Client: The target is a YpoC-like domain-containing protein from Staphylococcus: MPYVQKRKLKSKEAHALLDQYWSAIEQFFKQCNHIEEKALSNLSEDTLDTLPVVPMNFKERYDYILQRKYHFMGFKQMQTMKNELIKMNAAYLIRTKHQQKRS

The starting antibody Fv, numbered sequentially along each chain, is: VH: QVQLQQSGPRLVRPSQTLSLTCAISGDSVSSTSAAWSWIRQSPSRGLEWLGRTAYMDTFFNYYAVSVKSRITVNPDTSRNQFTLQLNSVTPEDTALYYCAREALYGGRPTEIDYWGQGTLVTVSS VL: QSALTQPASVSGSPGQSITISCTGTSSNVRILDYVSWYQQHPDKAPKVLLYDVSKRASGVSSRFSGSKSGNTASLTISGLQAEDQADYHCSSYDRSSRWVFGGGTKLTVL

Structure prediction before any mutation:
């Protein structure tokens, strides 16, 4: 989202794009972990321990993003978390295929 | 190549704050491929991970449940080091304290690959 | 929540193979997804041997191998040598972003 990168995060159009971007990341997290939780902020540490694809320091970073959703640093953290989720999910899928072959 | 050098007092009185420093060489405290942690070891509890600081666009901290009300881990980018502060210590905090590097891959730690030399801290009247 | 259980001690003779177990509780179904193993000689810091169950850290001999079955991870040391006499710790990365350690196993080489 090039419009966001230069601290032009105040327009209504930029906010709408950020909302869509973050919503897509939240949906991807739910899909990777096969969960239906409406608000990811409601996930307990016990629940997170059961999930296969959870970025390091997830709850702290999630809260950081929500508090800075329309700030450049919040957007940068969204991008970082998205890239981590993609890598972690890919690694998880490879591992489960190999485990199925060894049974 | 990565080396972790610890410093700090070896004797602390009950109710005081335990403070230790870990100086990093061969890597950066702001590396995106590492996290920086404190681990302690005692005969009664074995190895016990205490907490970390990690740079992911800014520093994030995370702590073990048993100490999270009393612990702070602070990065210092200008000195390339990180510190442990553990408040309100008791004799049960007597242990050998290590700083350590957690290697990060794919958005998570994979192993604890570098350890400091250890500092035996005694909490006693 | 969950803890990792290791035998307090194991022993073996030079040239033999030995196995050290690390058992999690059934209440945490993912506790053994990311197991690492550390060797610790007296008065020294731990040194990583294995991570992600079976991957050897850099410079670690192929005599060290790891596996997992059910709720038990295993470290196997083949061709046992006197220098292998040490404490061995298993550890797991938990998804609430914490490490958990087993109680440690003292290996004696007779």
């Amino acid at each position: 989202m090039p419009y966001v990168q230069k601290r032009k995060l105040k327009s209504k159009e930029a906010h709408a794009l950020l909302d869509q971007y973050w919503s897509a990341i939240e949906q991807f997290f739910k899909q990777c972990n096969h969960i239906e939780e409406k608000a990811l902020s409601n996930l307990s540490e016990d629940t997170l321990d059961t999930l296969p694809v959870v970025p390091m320091n997830f709850k702290e970073r999630y809260d950081y993003i929500l508090q800075r959703k329309y700030h450049f640093m919040g957007f940068k953290q969204m991008q970082t978390m998205k890239n981590e989720l993609i890598k972690m999910n890919a690694a998880y899928l490879i591992r489960t295929k190999h485990q199925q072959k060894r049974s | 190549q990565v080396q972790l050098q610890q410093s700090g007092p070896r004797l602390v009185r009950p109710s005081q704050t335990l403070s230790l420093t870990c100086a990093i060489s061969g890597d950066s405290v702001s590396s995106t491929s590492a996290a920086w942690s404190w681990i302690r070891q005692s005969p009664s509890r074995g190895l016990e991970w205490l907490g970390r600081t990690a740079y992911m666009d800014t520093f994030f901290n995370y702590y073990a449940v048993s100490v999270k009300s009393r612990i702070t881990v602070n990065p210092d980018t200008s000195r390339n080091q990180f510190t442990l502060q553990l408040n309100s210590v008791t004799p049960e905090d007597t242990a050998l304290y290590y700083c350590a590097r957690e290697a990060l891959y794919g958005g998570r730690p994979t192993e604890i690959d570098y350890w400091g030399q250890g500092t035996l801290v005694t909490v006693s009247s | 929540q969950s803890a990792l259980t290791q035998p307090a001690s194991v022993s073996g003779s030079p040239g033999q193979s030995i196995t050290i177990s690390c058992t999690g509780t059934s209440s945490n179904v993912r506790i053994l997804d990311y197991v690492s193993w550390y060797q610790q000689h007296p008065d020294k810091a731990p040194k990583v041997l294995l991570y992600d169950v079976s991957k050897r850290a850099s410079g670690v001999s192929s005599r060290f191998s790891g596996s997992k079955s059910g709720n038990t991870a295993s470290l196997t040391i083949s061709g046992l040598q006197a220098e292998d006499q040490a404490d061995y710790h298993c550890s797991s990365y938990d998804r609430s972003s914490r490490w958990v350690f087993g109680g440690g196993t003292k290996l004696t080489v007779l």

Consultant: Every structure and outcome here is a computed prediction, not a laboratory measurement.

Client: VH Leu104 rests against target Met56, while VH Gly106 grazes target Glu84, Lys87 and Met88. Is VH L104V with G106L an upgrade?

Consultant: Yes, a predicted upgrade, and it becomes the running best. Val104 keeps the methionine contact, and Leu106 lies against target Lys87. Leucine may cover the lysine's hydrocarbon stem, though either mutation could be responsible.

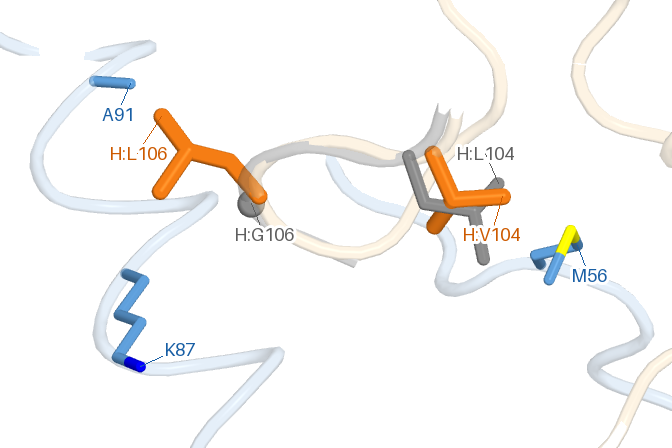
VH G106L and L104V near target Met56, Lys87 and Ala91, with old side chains gray, new ones orange and target residues blue. Only one of the repeated predictions is pictured each time, with dashes for its possible hydrogen bonds; only those that persist from model to model count as bonds in the text.

Client: VH Gly107 shares a backbone hydrogen bond with target Met56; VL Arg30 bonds to target Thr50's backbone and touches Pro52. What do VH G107N and VL R30E do to binding?

Consultant: Predicted binding becomes much weaker. Asn107 meets target Glu84, and Glu30 only brushes target Tyr92. Losing both hydrogen bonds is the likely cost.

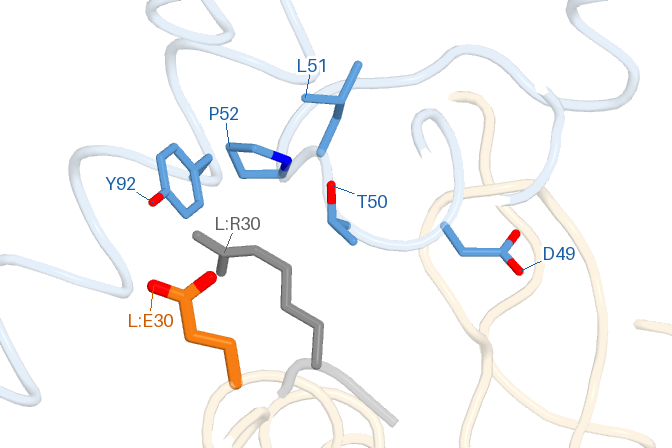
VL R30E beside target Thr50, Pro52 and Tyr92.

Client: VL Tyr34 skims target Pro52 and Arg95. VL Arg95 contacts target Asp49, Leu51 and Val54. Before I order VL Y34P with R95S, does it hurt binding?

Consultant: Yes, modelled binding suffers. Ser95 keeps those neighbours but loses a backbone bond to target Asp49, and Pro34 makes no lasting contact. Proline may also distort its loop.

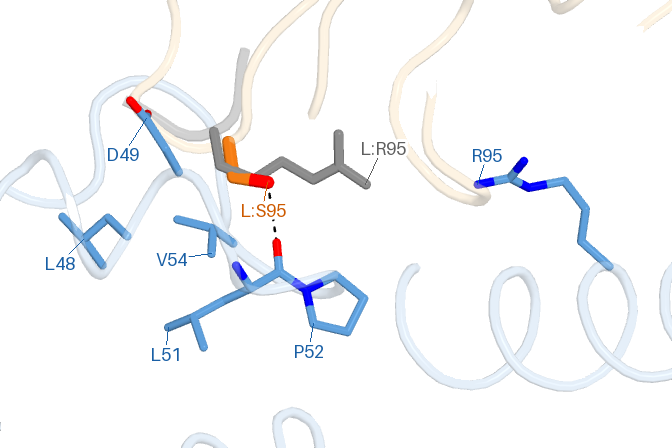
VL R95S among target Asp49, Leu51 and Val54.

Client: VH Pro109 touches target Met56; VH Glu111 has no stable target partner. True or false: VH P109L with E111S boosts affinity.

Consultant: False; predicted affinity goes down. Leu109 still touches the methionine and Ser111 remains unengaged, so the contacts don't explain the drop.

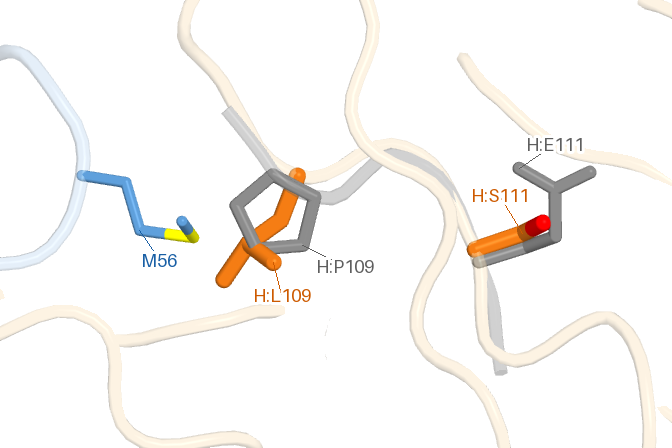
VH P109L and E111S with target Met56.

Client: VH Gly107 bonds to the target backbone at Met56, and VL Ser97 does so at Asn57. Determine whether binding rises after VH G107L with VL S97Y.

Consultant: No, it is predicted to fall. Leu107 lies against target Glu84 and Lys87, while Tyr97 bonds to target Val54's backbone and touches Met56. These apparently cannot replace the two original bonds.

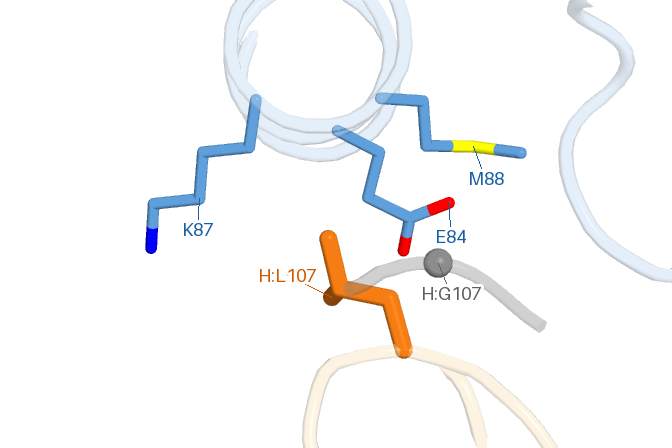
VH G107L near target Glu84, Lys87 and Met88.

Client: VH Leu106 leans on target Lys87, and VL Asp33 just reaches target Arg95. Is VH L106K with VL D33S an upgrade?

Consultant: No, a large predicted downgrade, although Ser33 touches target Arg95 and bonds to Gln99. Lys106 sits against target Lys87, so adding positive charge and removing negative charge near basic residues probably hurts.

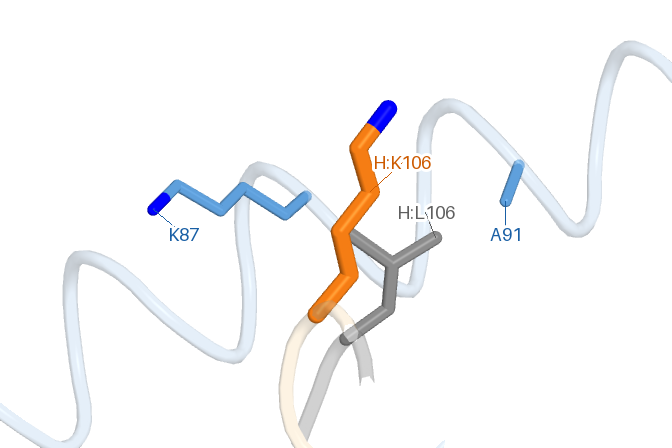
VH L106K beside target Lys87 and Ala91.

Client: VH Arg52 touches target Met56 and bonds to Asn57; VH Asp57 touches target Lys76 and bonds to Thr80. What consequence does VH R52L with D57T have?

Consultant: Computed binding becomes far weaker. Leu52 keeps only the methionine contact, and Thr57 bonds to target Gln77 instead of Thr80. The lost Asn57 bond or the missing negative charge beside target Lys76 could be responsible.

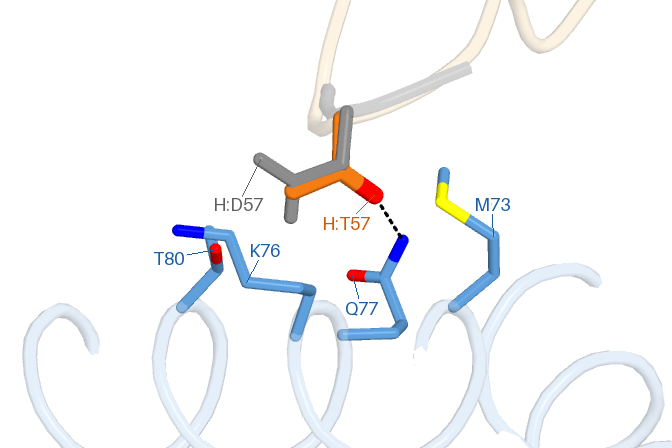
VH D57T among target Lys76, Gln77 and Thr80.

Client: VH Met56 contacts target Met56, Asn57, Arg61 and Gln77, and VH Thr58 touches target Tyr64. Before I order VH M56R with T58I, does it hurt binding?

Consultant: No, it is predicted to help, and this variant becomes the running best. Arg56 forms a salt bridge with target Glu84, which plausibly outweighs repulsion from nearby target Arg61. Ile58 stays against the tyrosine.

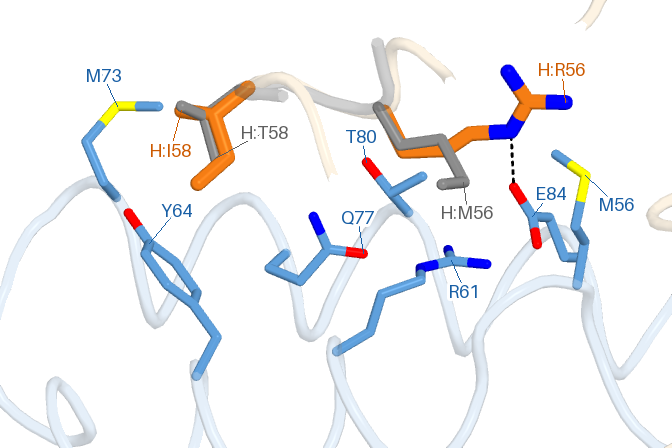
VH M56R and T58I near target Arg61, Tyr64 and Glu84.

Client: VH Arg56 now has that salt bridge, while VH Ala103 has no regular target contact. True or false: VH R56M with A103E boosts affinity.

Consultant: False; expected affinity goes down. Methionine regains its earlier contacts but gives up the bridge, and Glu103 finds no partner. That supports a role for the bridge, though Glu103 may carry its own cost.

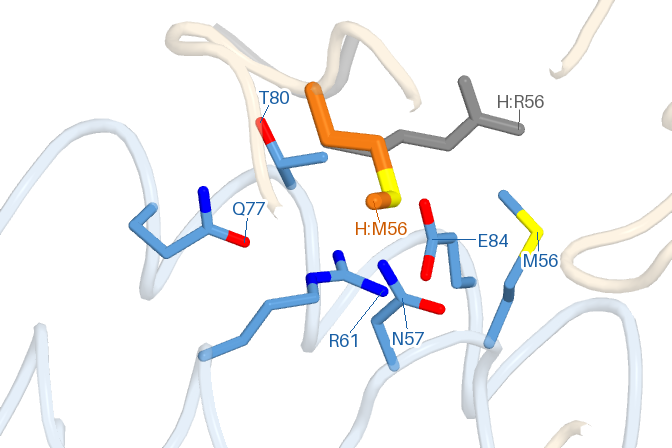
VH R56M among target Met56, Arg61 and Glu84.

Client: VH Gly107 bonds to target Met56, and VL Arg95 contacts target Asp49, Leu51 and Val54. Determine whether binding rises after VH G107Y with VL R95H.

Consultant: No, modelled binding falls. Tyr107 bonds to target Asn83 and touches Glu84, Lys87 and Met88; His95 bonds to the backbone of target Leu51 and Pro52. Glycine's lost backbone bond may matter more than these additions.

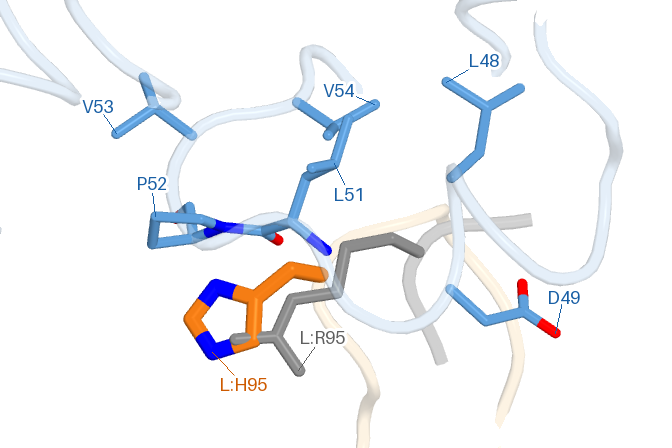
VL R95H beside target Asp49, Leu51 and Pro52.

Client: VH Ile58 rests on target Tyr64, and VH Leu106 on target Lys87. Is VH I58T with L106P an upgrade?

Consultant: No, more of a predicted sidegrade, so the running best stands. Both contacts persist, and Pro106 also reaches target Met88. Neither position seems to demand one exact side chain.

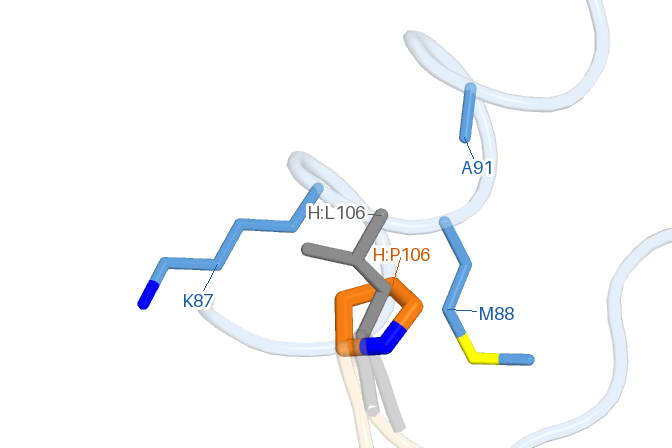
VH L106P near target Lys87, Met88 and Ala91.

Client: VL Asp94 sits against the like-charged target Asp49, and VL Arg95 spans target Asp49, Leu51 and Val54. What consequence does VL D94E with R95Y have?

Consultant: Essentially none for predicted binding, so neither is kept. Glu94 preserves the charge mismatch. Tyr95 lies along target Leu51, Pro52 and Val54 and bonds to Asp49 and Pro52, apparently an adequate substitute.

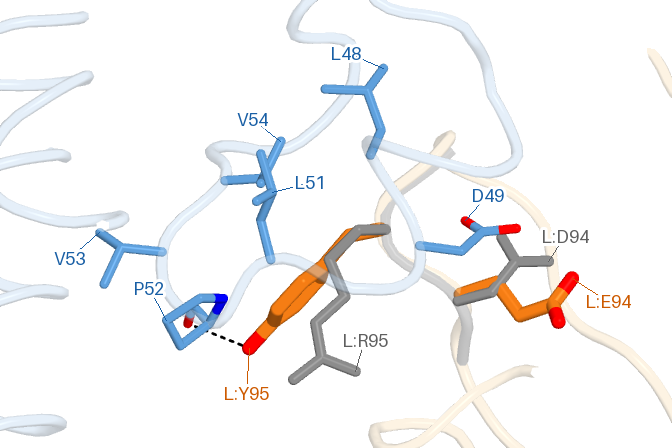
VL R95Y and D94E with target Asp49, Pro52 and Val54.

Client: VL Arg30 bonds to target Thr50's backbone and touches Leu51 and Pro52; VL Tyr93 grazes target Met56. Before I order VL R30P with Y93W, does it hurt binding?

Consultant: Yes, predicted binding suffers badly. Neither new residue holds a target contact. Proline lacks arginine's reach and hydrogen-bond donors, a likely cause, though tryptophan may contribute.

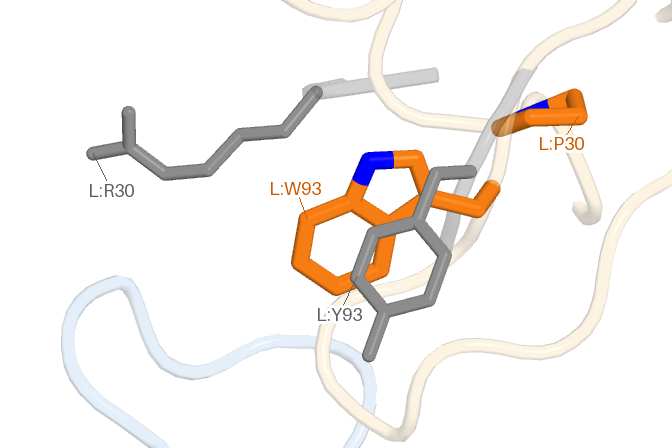
VL R30P and Y93W, with the old binder overlaid on the new pose.

Client: VH Arg56 contacts target Arg61, Gln77 and Glu84; VL Arg95 still meets target Asp49, Leu51 and Val54. True or false: VH R56Y with VL R95Y boosts affinity.

Consultant: False; computed affinity drops sharply. The binder's placement is too uncertain to read contacts from. Since VL Tyr95 is tolerated alongside Glu94, suspicion falls on VH Tyr56, which is bulky and cannot form the salt bridge.

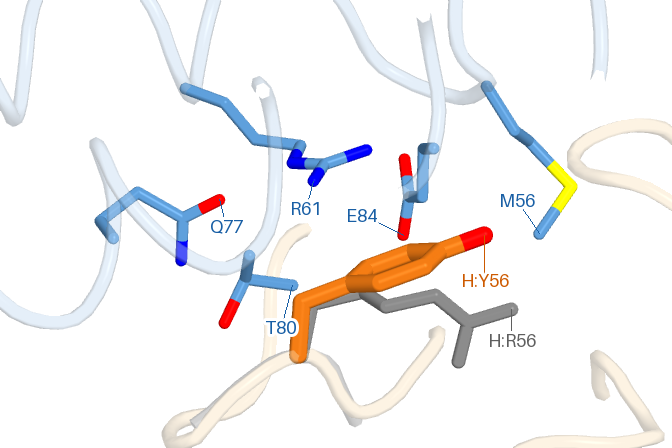
VH R56Y with target Arg61, Gln77 and Glu84.

Client: VH Arg52 and Gly107 hydrogen-bond to target Asn57 and Met56, respectively. Determine whether binding rises after VH R52N with G107V.

Consultant: No, it is expected to fall. Asn52 has no persistent contact, and Val107 meets target Glu84 and Met88 instead. Both mutations probably loosen the hold on the target's Met56 loop.

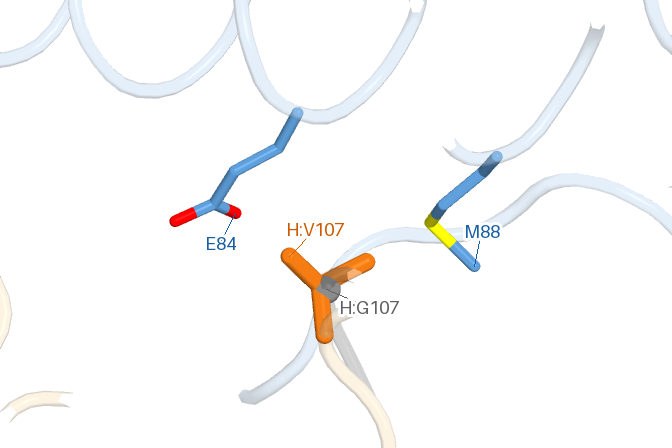
VH G107V beside target Glu84 and Met88.

Client: VL Asp33 currently lacks a stable target contact, and VL Asp94 presses against target Asp49. Is VL D33E with D94L an upgrade?

Consultant: Yes, a predicted upgrade and the new running best. Glu33's backbone bonds to target Arg95, while Leu94 touches target Asp49 without a competing negative charge. Relieved repulsion is a plausible reason, but the two effects aren't separated.

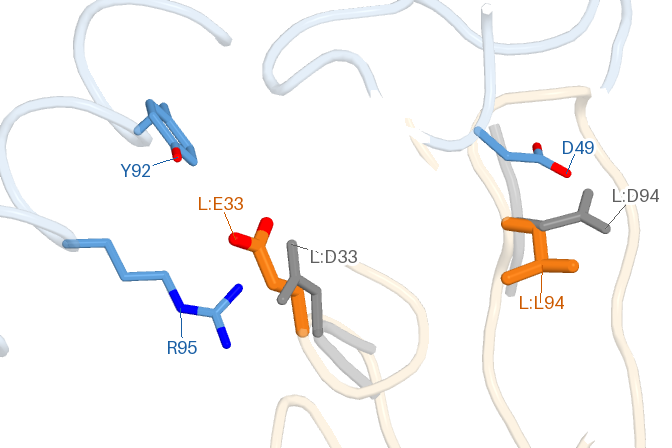
VL D94L and D33E near target Asp49, Tyr92 and Arg95.

Client: Which variant is best overall?

Consultant: The one carrying VH M56R, T58I, L104V and G106L with VL D33E and D94L. It ranks far above the start, with a confidently predicted interface: VH: QVQLQQSGPRLVRPSQTLSLTCAISGDSVSSTSAAWSWIRQSPSRGLEWLGRTAYRDIFFNYYAVSVKSRITVNPDTSRNQFTLQLNSVTPEDTALYYCAREAVYLGRPTEIDYWGQGTLVTVSS VL: QSALTQPASVSGSPGQSITISCTGTSSNVRILEYVSWYQQHPDKAPKVLLYDVSKRASGVSSRFSGSKSGNTASLTISGLQAEDQADYHCSSYLRSSRWVFGGGTKLTVL

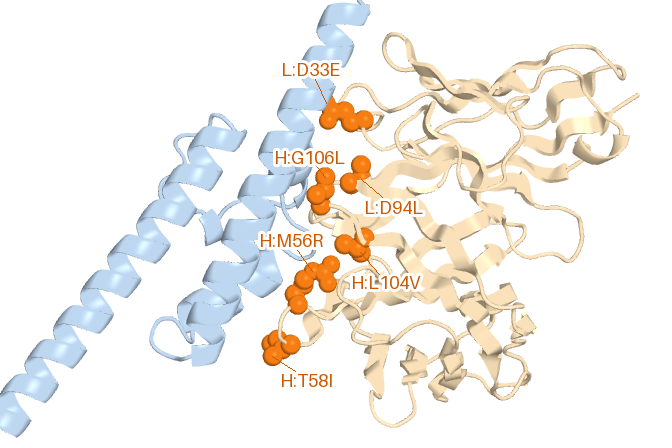
The final complex, target pale blue and binder pale orange, with side chains that differ from the start as orange spheres.

Client: What does this target want from a binder?

Consultant: The predictions favor a firm hold on the target loop at Met56 and Asn57, with glycine at VH 107 for its backbone bond, arginine at VH 52, and nonpolar VH Val104 and Pro109 around the methionine. They also favor VH Arg56 reaching target Glu84, VH Asp57 near target Lys76, and VL Arg30 reaching target Thr50's backbone.

Uncharged side chains appear to suit VH 106, beside target Lys87, and VL 94, beside target Asp49. VH 58 seems to accept threonine or isoleucine, and VL 95 arginine or tyrosine.

The predictions argue against enlarging VH Gly107, putting proline at VL 30 or 34, or placing lysine at VH 106. Because the mutations come in pairs, each single-position preference remains an inference.